# Minibinder design against a TraI C-terminal domain

The site on this target, a putative conjugal transfer nickase/helicase TraI C-terminal domain-containing protein from Pseudomonadota, posed a problem of mixed chemistry. A binder had to accommodate a tryptophan among helical glutamines, a leucine and an isoleucine in a polar loop, and a strand bearing arginines and a histidine. All structures and outcomes here were computed, and none was measured.

Target sequence: MEASALAAKEKPSGEHFMSWLKQGIQSRKLIINDAKALVHTVADTVFLVSPGVFHRYAQEHPQIAAWAKEDQQQDWQWVQKLFEKLQLHRKQPNGLNIWTCEVTGPRKSRRLHGYLLQGSSNLFDETPSNYPYLVVKET

Starting binder, 94 residues: MQEAYKYLQELEEELADDIDVSGYQYTERDLYAFEAYYDKDNKKRAKKIIREVKKKLKKLLGDDYAVKIVRETPTDVVLAFAPKSNEKLLKLFV

The two are predicted to dock like this:
Amino acid sequence: MEASALAAKEKPSGEHFMSWLKQGIQSRKLIINDAKALVHTVADTVFLVSPGVFHRYAQEHPQIAAWAKEDQQQDWQWVQKLFEKLQLHRKQPNGLNIWTCEVTGPRKSRRLHGYLLQGSSNLFDETPSNYPYLVVKET
Amino acid sequence: MQEAYKYLQELEEELADDIDVSGYQYTERDLYAFEAYYDKDNKKRAKKIIREVKKKLKKLLGDDYAVKIVRETPTDVVLAFAPKSNEKLLKLFV
Repeated sequence: MEASALAAKEKPSGEHFMSWLKQGIQSRKLIINDAKALVHTVADTVFLVSPGVFHRYAQEHPQIAAWAKEDQQQDWQWVQKLFEKLQLHRKQPNGLNIWTCEVTGPRKSRRLHGYLLQGSSNLFDETPSNYPYLVVKET
Repeated sequence: MQEAYKYLQELEEELADDIDVSGYQYTERDLYAFEAYYDKDNKKRAKKIIREVKKKLKKLLGDDYAVKIVRETPTDVVLAFAPKSNEKLLKLFV
């Protein structure tokens, strides 16, 4: 029996977002490496789909709306900024925080945008094989 | 600014079963992009919608923002906006 009372006492944070991701993956609440997934393994690390992953966290933590409103932001934008403050992501050579991946599919290609983590150990004890349908686009 | 984000989010929901659209943001530079993916059957209509979106965003954001179509290919179009002080960065979506 696991209580989330300690998490409920704390202001939402980037650390809580990362813990939520890890717990969601372990419990299979958050699927990975699937056409609908918000988390993928690619380039031997983790890719977090933006803004969907932040939307999902905000939807599950509706108290975020009040803090986001105070900062004049949408709730998912507030989460995105908290994540970026952790500095767990890779930056592109051009300085942008967001990477683009090409998704290959049966009918047409499309892009996903999001964050590449510097490493996978925050989320995985043993990193899964790379999702074969996702390629990081060079800029 | 918040009205533009809300407009785009509502539009994404409205178009979900019709045209493949998505928005994303580079927070560190106040850049926002809105993409539409199409095929030859709906390309003309998708591009018309994007032109209407551009017009609406210019109204909602006012003169302090640049709003531009930054990419247009046979399969997709990207509309982006940023404060005019960051307008040169819109070329990063090309």

Each variant was made from the best design up to that point, called the parent, and compared with it.

Variant 1. E28N changed a binder loop glutamate that lay against target Leu96 and hydrogen-bonded to Asn97, close to the like charge of Glu84. The variant was predicted to bind far more weakly, and the model could not place it reliably. Relieving the repulsion apparently did not make up for losing glutamate's reach or charge.

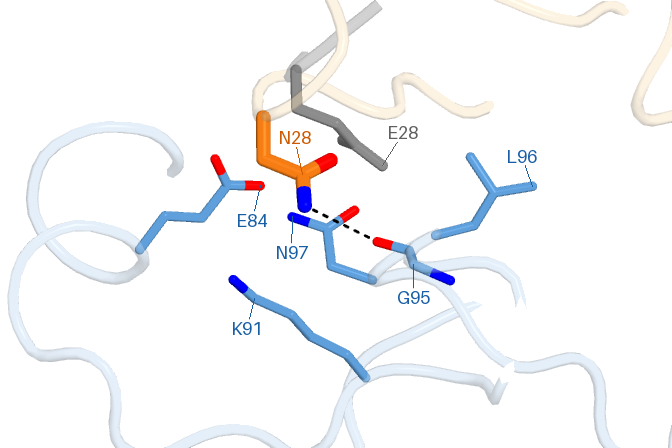
E28N near target Glu84, Leu96 and Asn97, with the old side chain gray, the new one orange and target residues blue. Each close-up shows one of several predicted models, with close polar atoms joined by dashes; the text counts only contacts that most of the models share.

Variant 2. G23L added a side chain in the binder's first strand, where glycine only grazed target Pro51. It was computed to be strongly unfavorable. Leucine came no closer to engaging Pro51, and binder Tyr5 replaced Tyr32 against target Trp76. The added bulk may have disturbed the strand's seating.

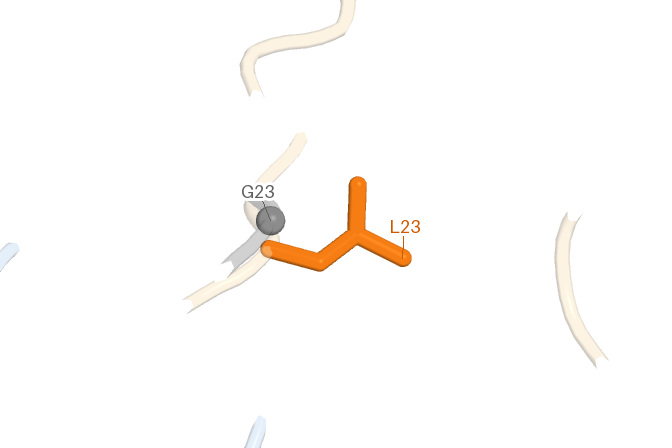
G23L, with no target residue close enough to be drawn.

Variant 3. Y5F+D39S+L92F altered a tyrosine resting on target Gln74 and Gln77, an aspartate at the fringe of Lys108, and a leucine against Leu96. Predicted binding was much weaker. Both phenylalanines kept the old partners and Phe92 also reached target Asn94, but Ser39 was out of contact and binder Tyr32 left Trp76. No single mutation could be blamed.

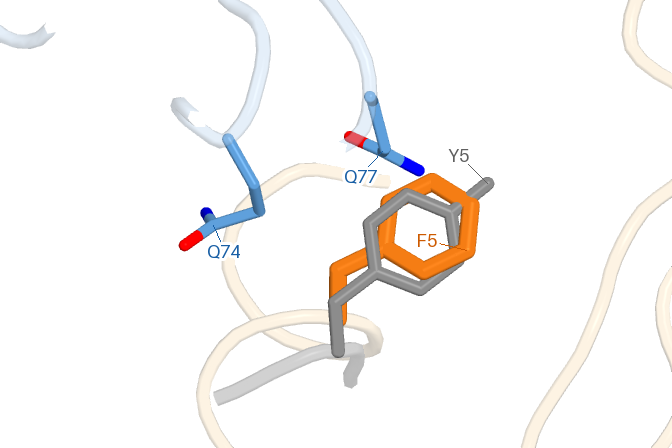
Y5F beside target Gln74 and Gln77.

Variant 4. G23I put a β-branched residue at the glycine bordering target Pro51. This was computed to be highly unfavorable. Isoleucine gained no real contact, Tyr5 again replaced Tyr32 at target Trp76, and binder Glu35 and Tyr37 lost polar bonds to Arg111. Together with leucine, it suggested that this position tolerated bulk poorly.

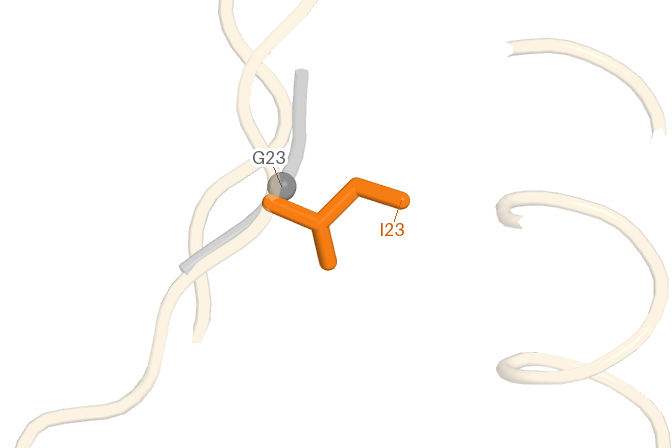
G23I, shown without target residues because none lies near enough.

Variant 5. R29G removed a binder loop arginine that only brushed target Leu96. The variant was predicted to bind more weakly. Gly29 had no lasting contact, though binder Thr27 moved against target Glu84. The contacts explained little; glycine may have loosened the loop.

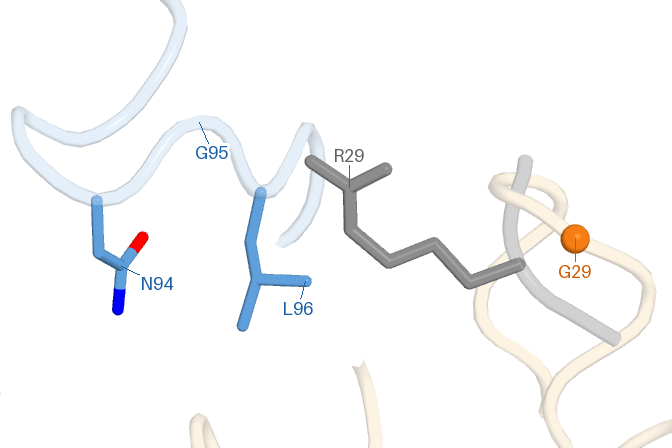
R29G near target Asn94, Gly95 and Leu96.

Variant 6. Q25M replaced a first-strand glutamine that leaned on target Trp76, hydrogen-bonded to Gln77 and made a backbone hydrogen bond to Gln80. The mutation was computed to be favorable, and this variant became the parent. Methionine kept the backbone bond and lay against both Trp76 and Gln77, while binder Tyr24 gained target Ile98. A flexible nonpolar chain probably suited the indole surface and cost less to desolvate than an amide.

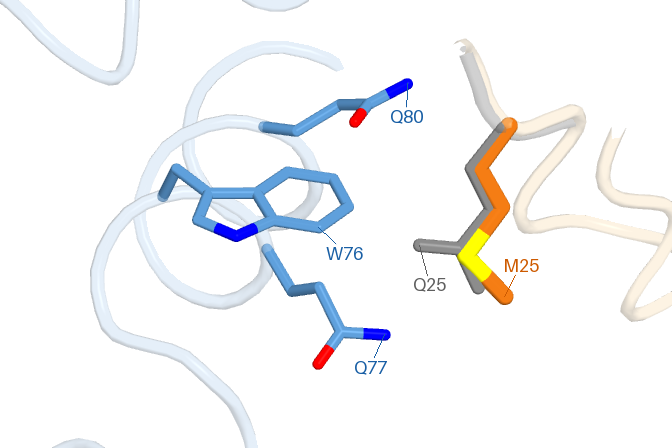
Q25M among target Trp76, Gln77 and Gln80.

Variant 7. M25Q+F34Y+D76E changed the methionine on target Trp76 and Gln77, a phenylalanine with no stable target contact, and the aspartate paired with Arg111. The combination was predicted to bind much more weakly. Gln25 recovered its bond to Gln77 but missed Trp76, Tyr34 made no contact, and neither binder Glu76 nor Glu35 held a salt bridge to Arg111. The reversion and the lost charge pairs plausibly both contributed.

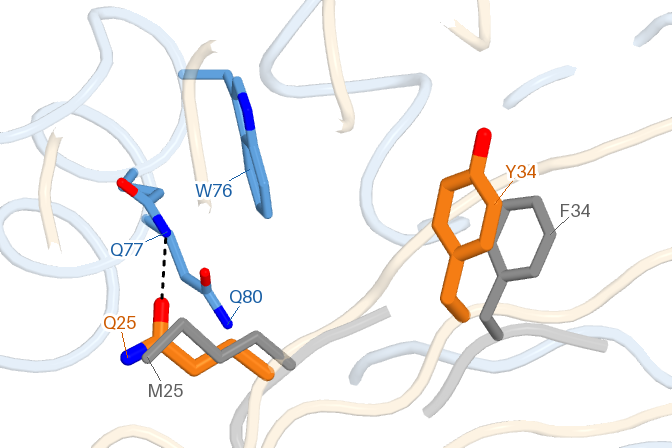
M25Q and F34Y, with target Trp76, Gln77 and Gln80.

Variant 8. E28L made a hydrophobe of the glutamate that sat against target Leu96 and bonded to the Asn97 backbone, near Glu84. The computed effect was strongly unfavorable, with no dependable binding geometry. Leucine, like asparagine, lacked the carboxylate, which may have mattered despite the nearby acid.

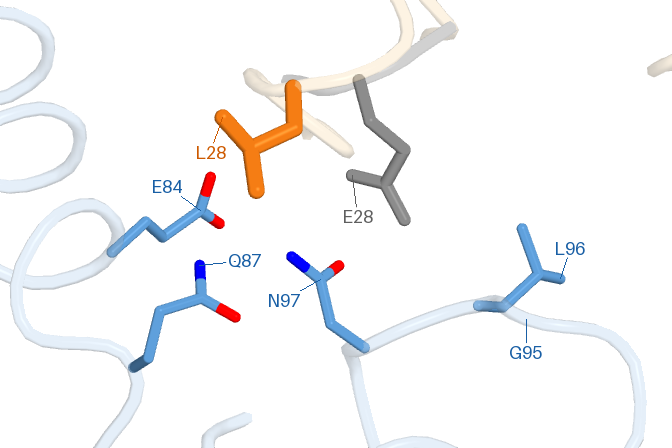
E28L near target Glu84, Leu96 and Asn97.

Variant 9. Q2M+Y38F+F93L changed a first-helix glutamine that touched target Gln72 and Gln73 and hydrogen-bonded to Gln72, Gln74 and Gln77, along with two aromatics lacking stable target contacts. This variant was predicted to bind more tightly and became the parent. Met2 lay against Gln74, Phe38 stayed out of contact, and Leu93 skimmed Leu96. Binder Tyr37 gained target Ser109, while Asp20 lost its salt bridge to Arg110. The glutamine's exposed bonds may have been worth little, but the gain could not be assigned to one mutation.

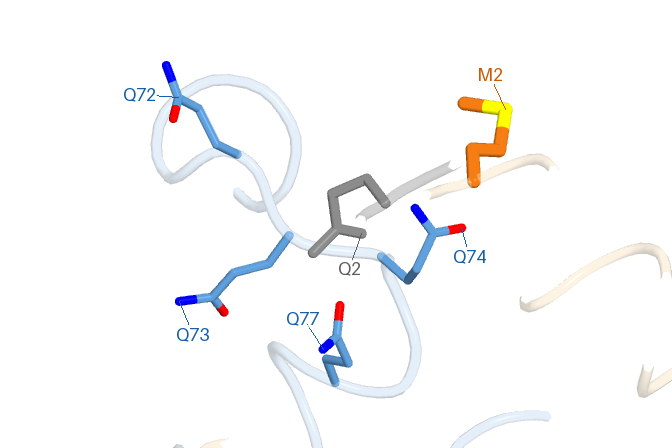
Q2M beside target Gln72, Gln73, Gln74 and Gln77.

Variant 10. S22D+T27Q+D76E altered a serine hydrogen-bonded to target His113, a threonine that rested on Gln80 and Lys81 and bonded to Glu84, and the aspartate paired with Arg111. Much weaker binding was predicted. The binder settled in a different position, with Asp22 pairing with target Lys108, Gln27 meeting Trp76 and Gln80, and Glu76 disengaged. The new salt bridge apparently could not offset the lost anchors.

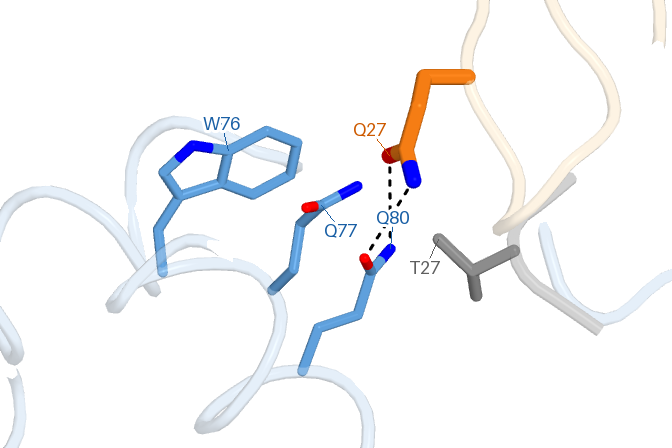
T27Q with target Trp76, Gln77 and Gln80, the old binder laid onto the new pose.

Variant 11. T27Q+E28N+Y37Q changed that same threonine, the glutamate near target Glu84, and a tyrosine spanning Ser109, Arg110 and Arg111. The set was computed to be very unfavorable. In the displaced complex, Gln27 bonded to target Gln77, Asn28 met Leu96 and Asn97, and Gln37 scarcely reached Arg111. The helix and strand contacts were disrupted together, so their costs could not be separated.

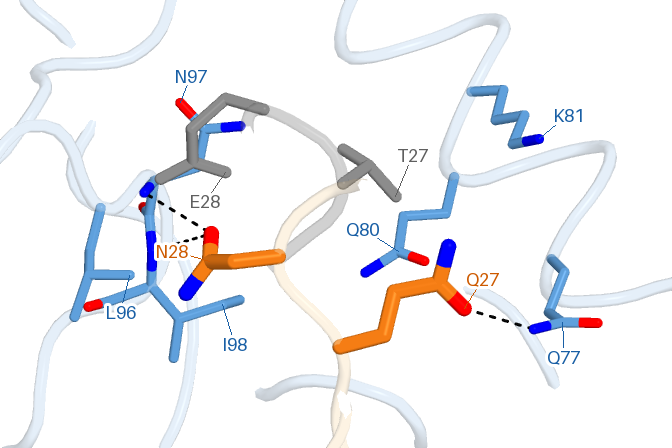
T27Q and E28N with target Gln77, Gln80, Leu96 and Asn97, the old binder overlaid on the new pose.

Variant 12. T27Q alone tested the threonine seated against target Gln80 and Lys81 and bonded to Glu84. It was predicted to bind far more weakly. The binder moved again, and Gln27 made only glancing contacts, with none to Glu84. Threonine's short, branched side chain probably fixed the register, and its loss may account for much of the previous two results.

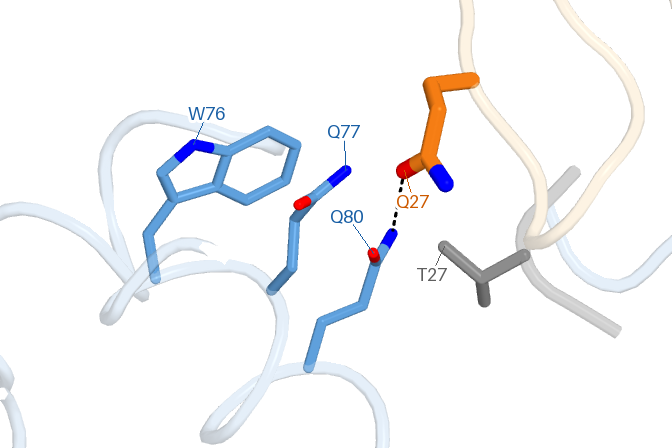
T27Q near target Trp76, Gln77 and Gln80, with the old binder superposed on the new pose.

Variant 13. Y26W+E28L+L92A changed the tyrosine on target Leu96 and Ile98, the glutamate near Glu84, and the leucine on Leu96. The result was computed to be strongly unfavorable, and no reliable complex emerged. E28L had done the same alone in the previous parent, so little could be inferred about the other mutations.

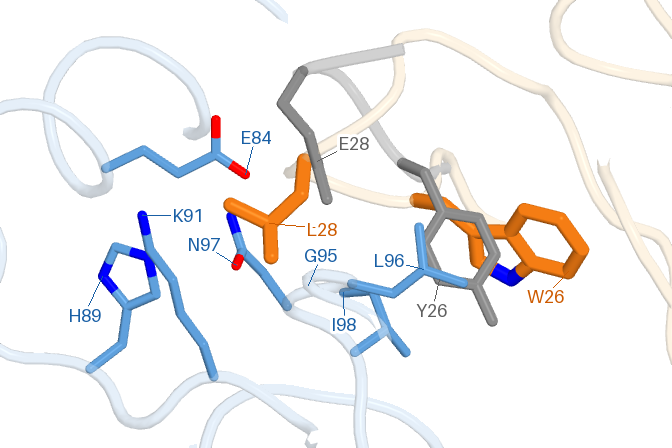
E28L and Y26W near target Glu84, Leu96, Asn97 and Ile98, the variant laid onto the earlier design's pose.

Variant 14. M25F+Y37R+T75V replaced the methionine on target Trp76 and Gln77, the tyrosine along Ser109 to Arg111, and a threonine at the edge of Arg111. Predicted binding weakened greatly. Phe25 kept methionine's partners, but binder Tyr24 lost Ile98 and Val75 had no contact. Arg37 paired with target Glu102 and bonded to Ser109, yet stood beside Arg111. That repulsion or the rigid phenyl ring could have been responsible.

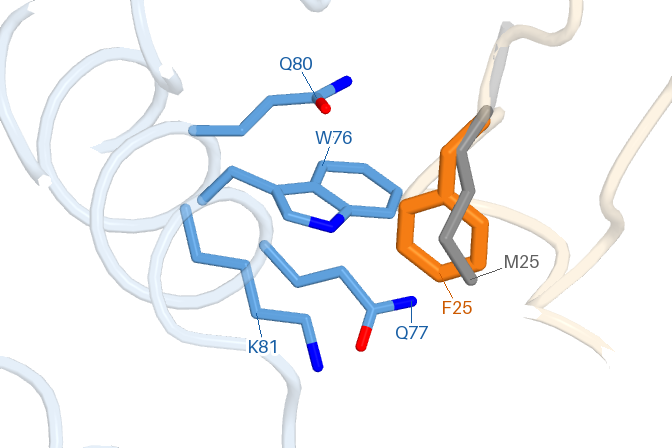
M25F among target Trp76, Gln77, Gln80 and Lys81.

Variant 15. Q9T+Y24K+Y26F changed a glutamine grazing target His55, the tyrosine on Ile98 and His113, and the tyrosine on Leu96 and Ile98. This was computed to be highly unfavorable, and the binder's placement became uncertain. Trading an aromatic ring for a positive charge near the basic strand was a plausible cause, though it was never tested alone.

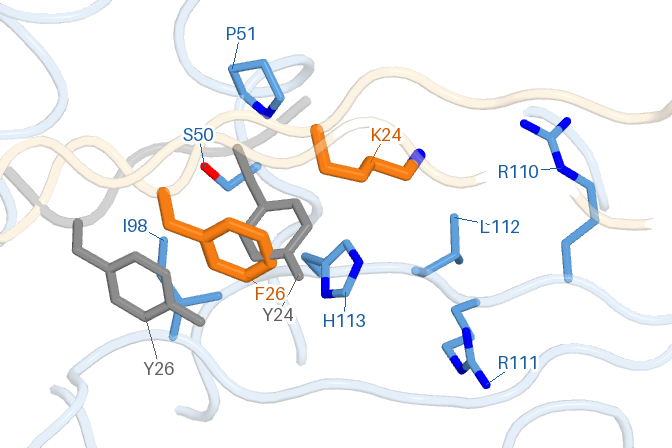
Y24K and Y26F near target Ile98, Arg110, Arg111 and His113.

Variant 16. M2R+Y5F+Y37R altered the methionine on target Gln74, the tyrosine that covered Gln74, Trp76 and Gln77 and bonded to Gln77, and the tyrosine along Ser109 to Arg111. The variant was predicted to bind much more weakly. Both arginines made only marginal contacts, Phe5 kept just Gln74, and binder Asp20 and Ser22 lost hydrogen bonds to the target strand. The missing hydroxyl and the added positive charge may each have hurt.

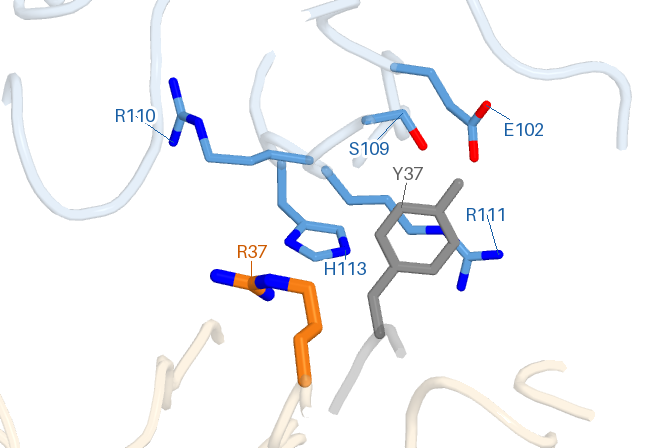
Y37R near target Glu102, Ser109, Arg110, Arg111 and His113.

Variant 9 was the best design overall, carrying Q2M+Q25M+Y38F+F93L relative to the start. It was predicted to bind far more tightly than the starting binder, with a confidently modelled interface.

Final binder: MMEAYKYLQELEEELADDIDVSGYMYTERDLYAFEAYFDKDNKKRAKKIIREVKKKLKKLLGDDYAVKIVRETPTDVVLAFAPKSNEKLLKLLV

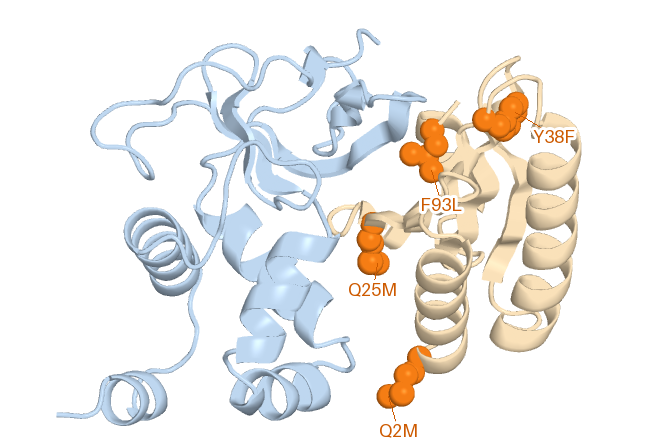
The final complex, with the target pale blue, the binder pale orange and side chains that differ from the start as orange spheres.

The predictions favored a binder built around its first strand and the following loop. Tyr24 and Tyr26 supplied aromatic cover for target Ile98, His113 and Leu96, assisted by Leu92. Position 25 favored flexible, nonpolar methionine over glutamine against target Trp76, which was also flanked by binder Tyr5 and Tyr32. Single mutations supported keeping glycine at 23, a compact hydroxyl-bearing threonine at 27, glutamate at 28 despite target Glu84, and arginine rather than glycine at 29.

Along the target's basic strand, the favored design placed binder Glu35 and Asp76 against Arg111, Asp18 and Asp20 in hydrogen bonds at Lys108 and the Arg111 backbone, Ser22 at His113, and Tyr37 across Ser109 to Arg111. These preferences, like Met2 against target Gln74, were not isolated by single mutations. The predictions argued most clearly against bulky aliphatics at 23, glutamine at 27, and asparagine or leucine at 28. More tentatively, they disfavored lengthening binder Asp76, removing the Tyr5 hydroxyl, and replacing Tyr24 or Tyr37 with a positive charge.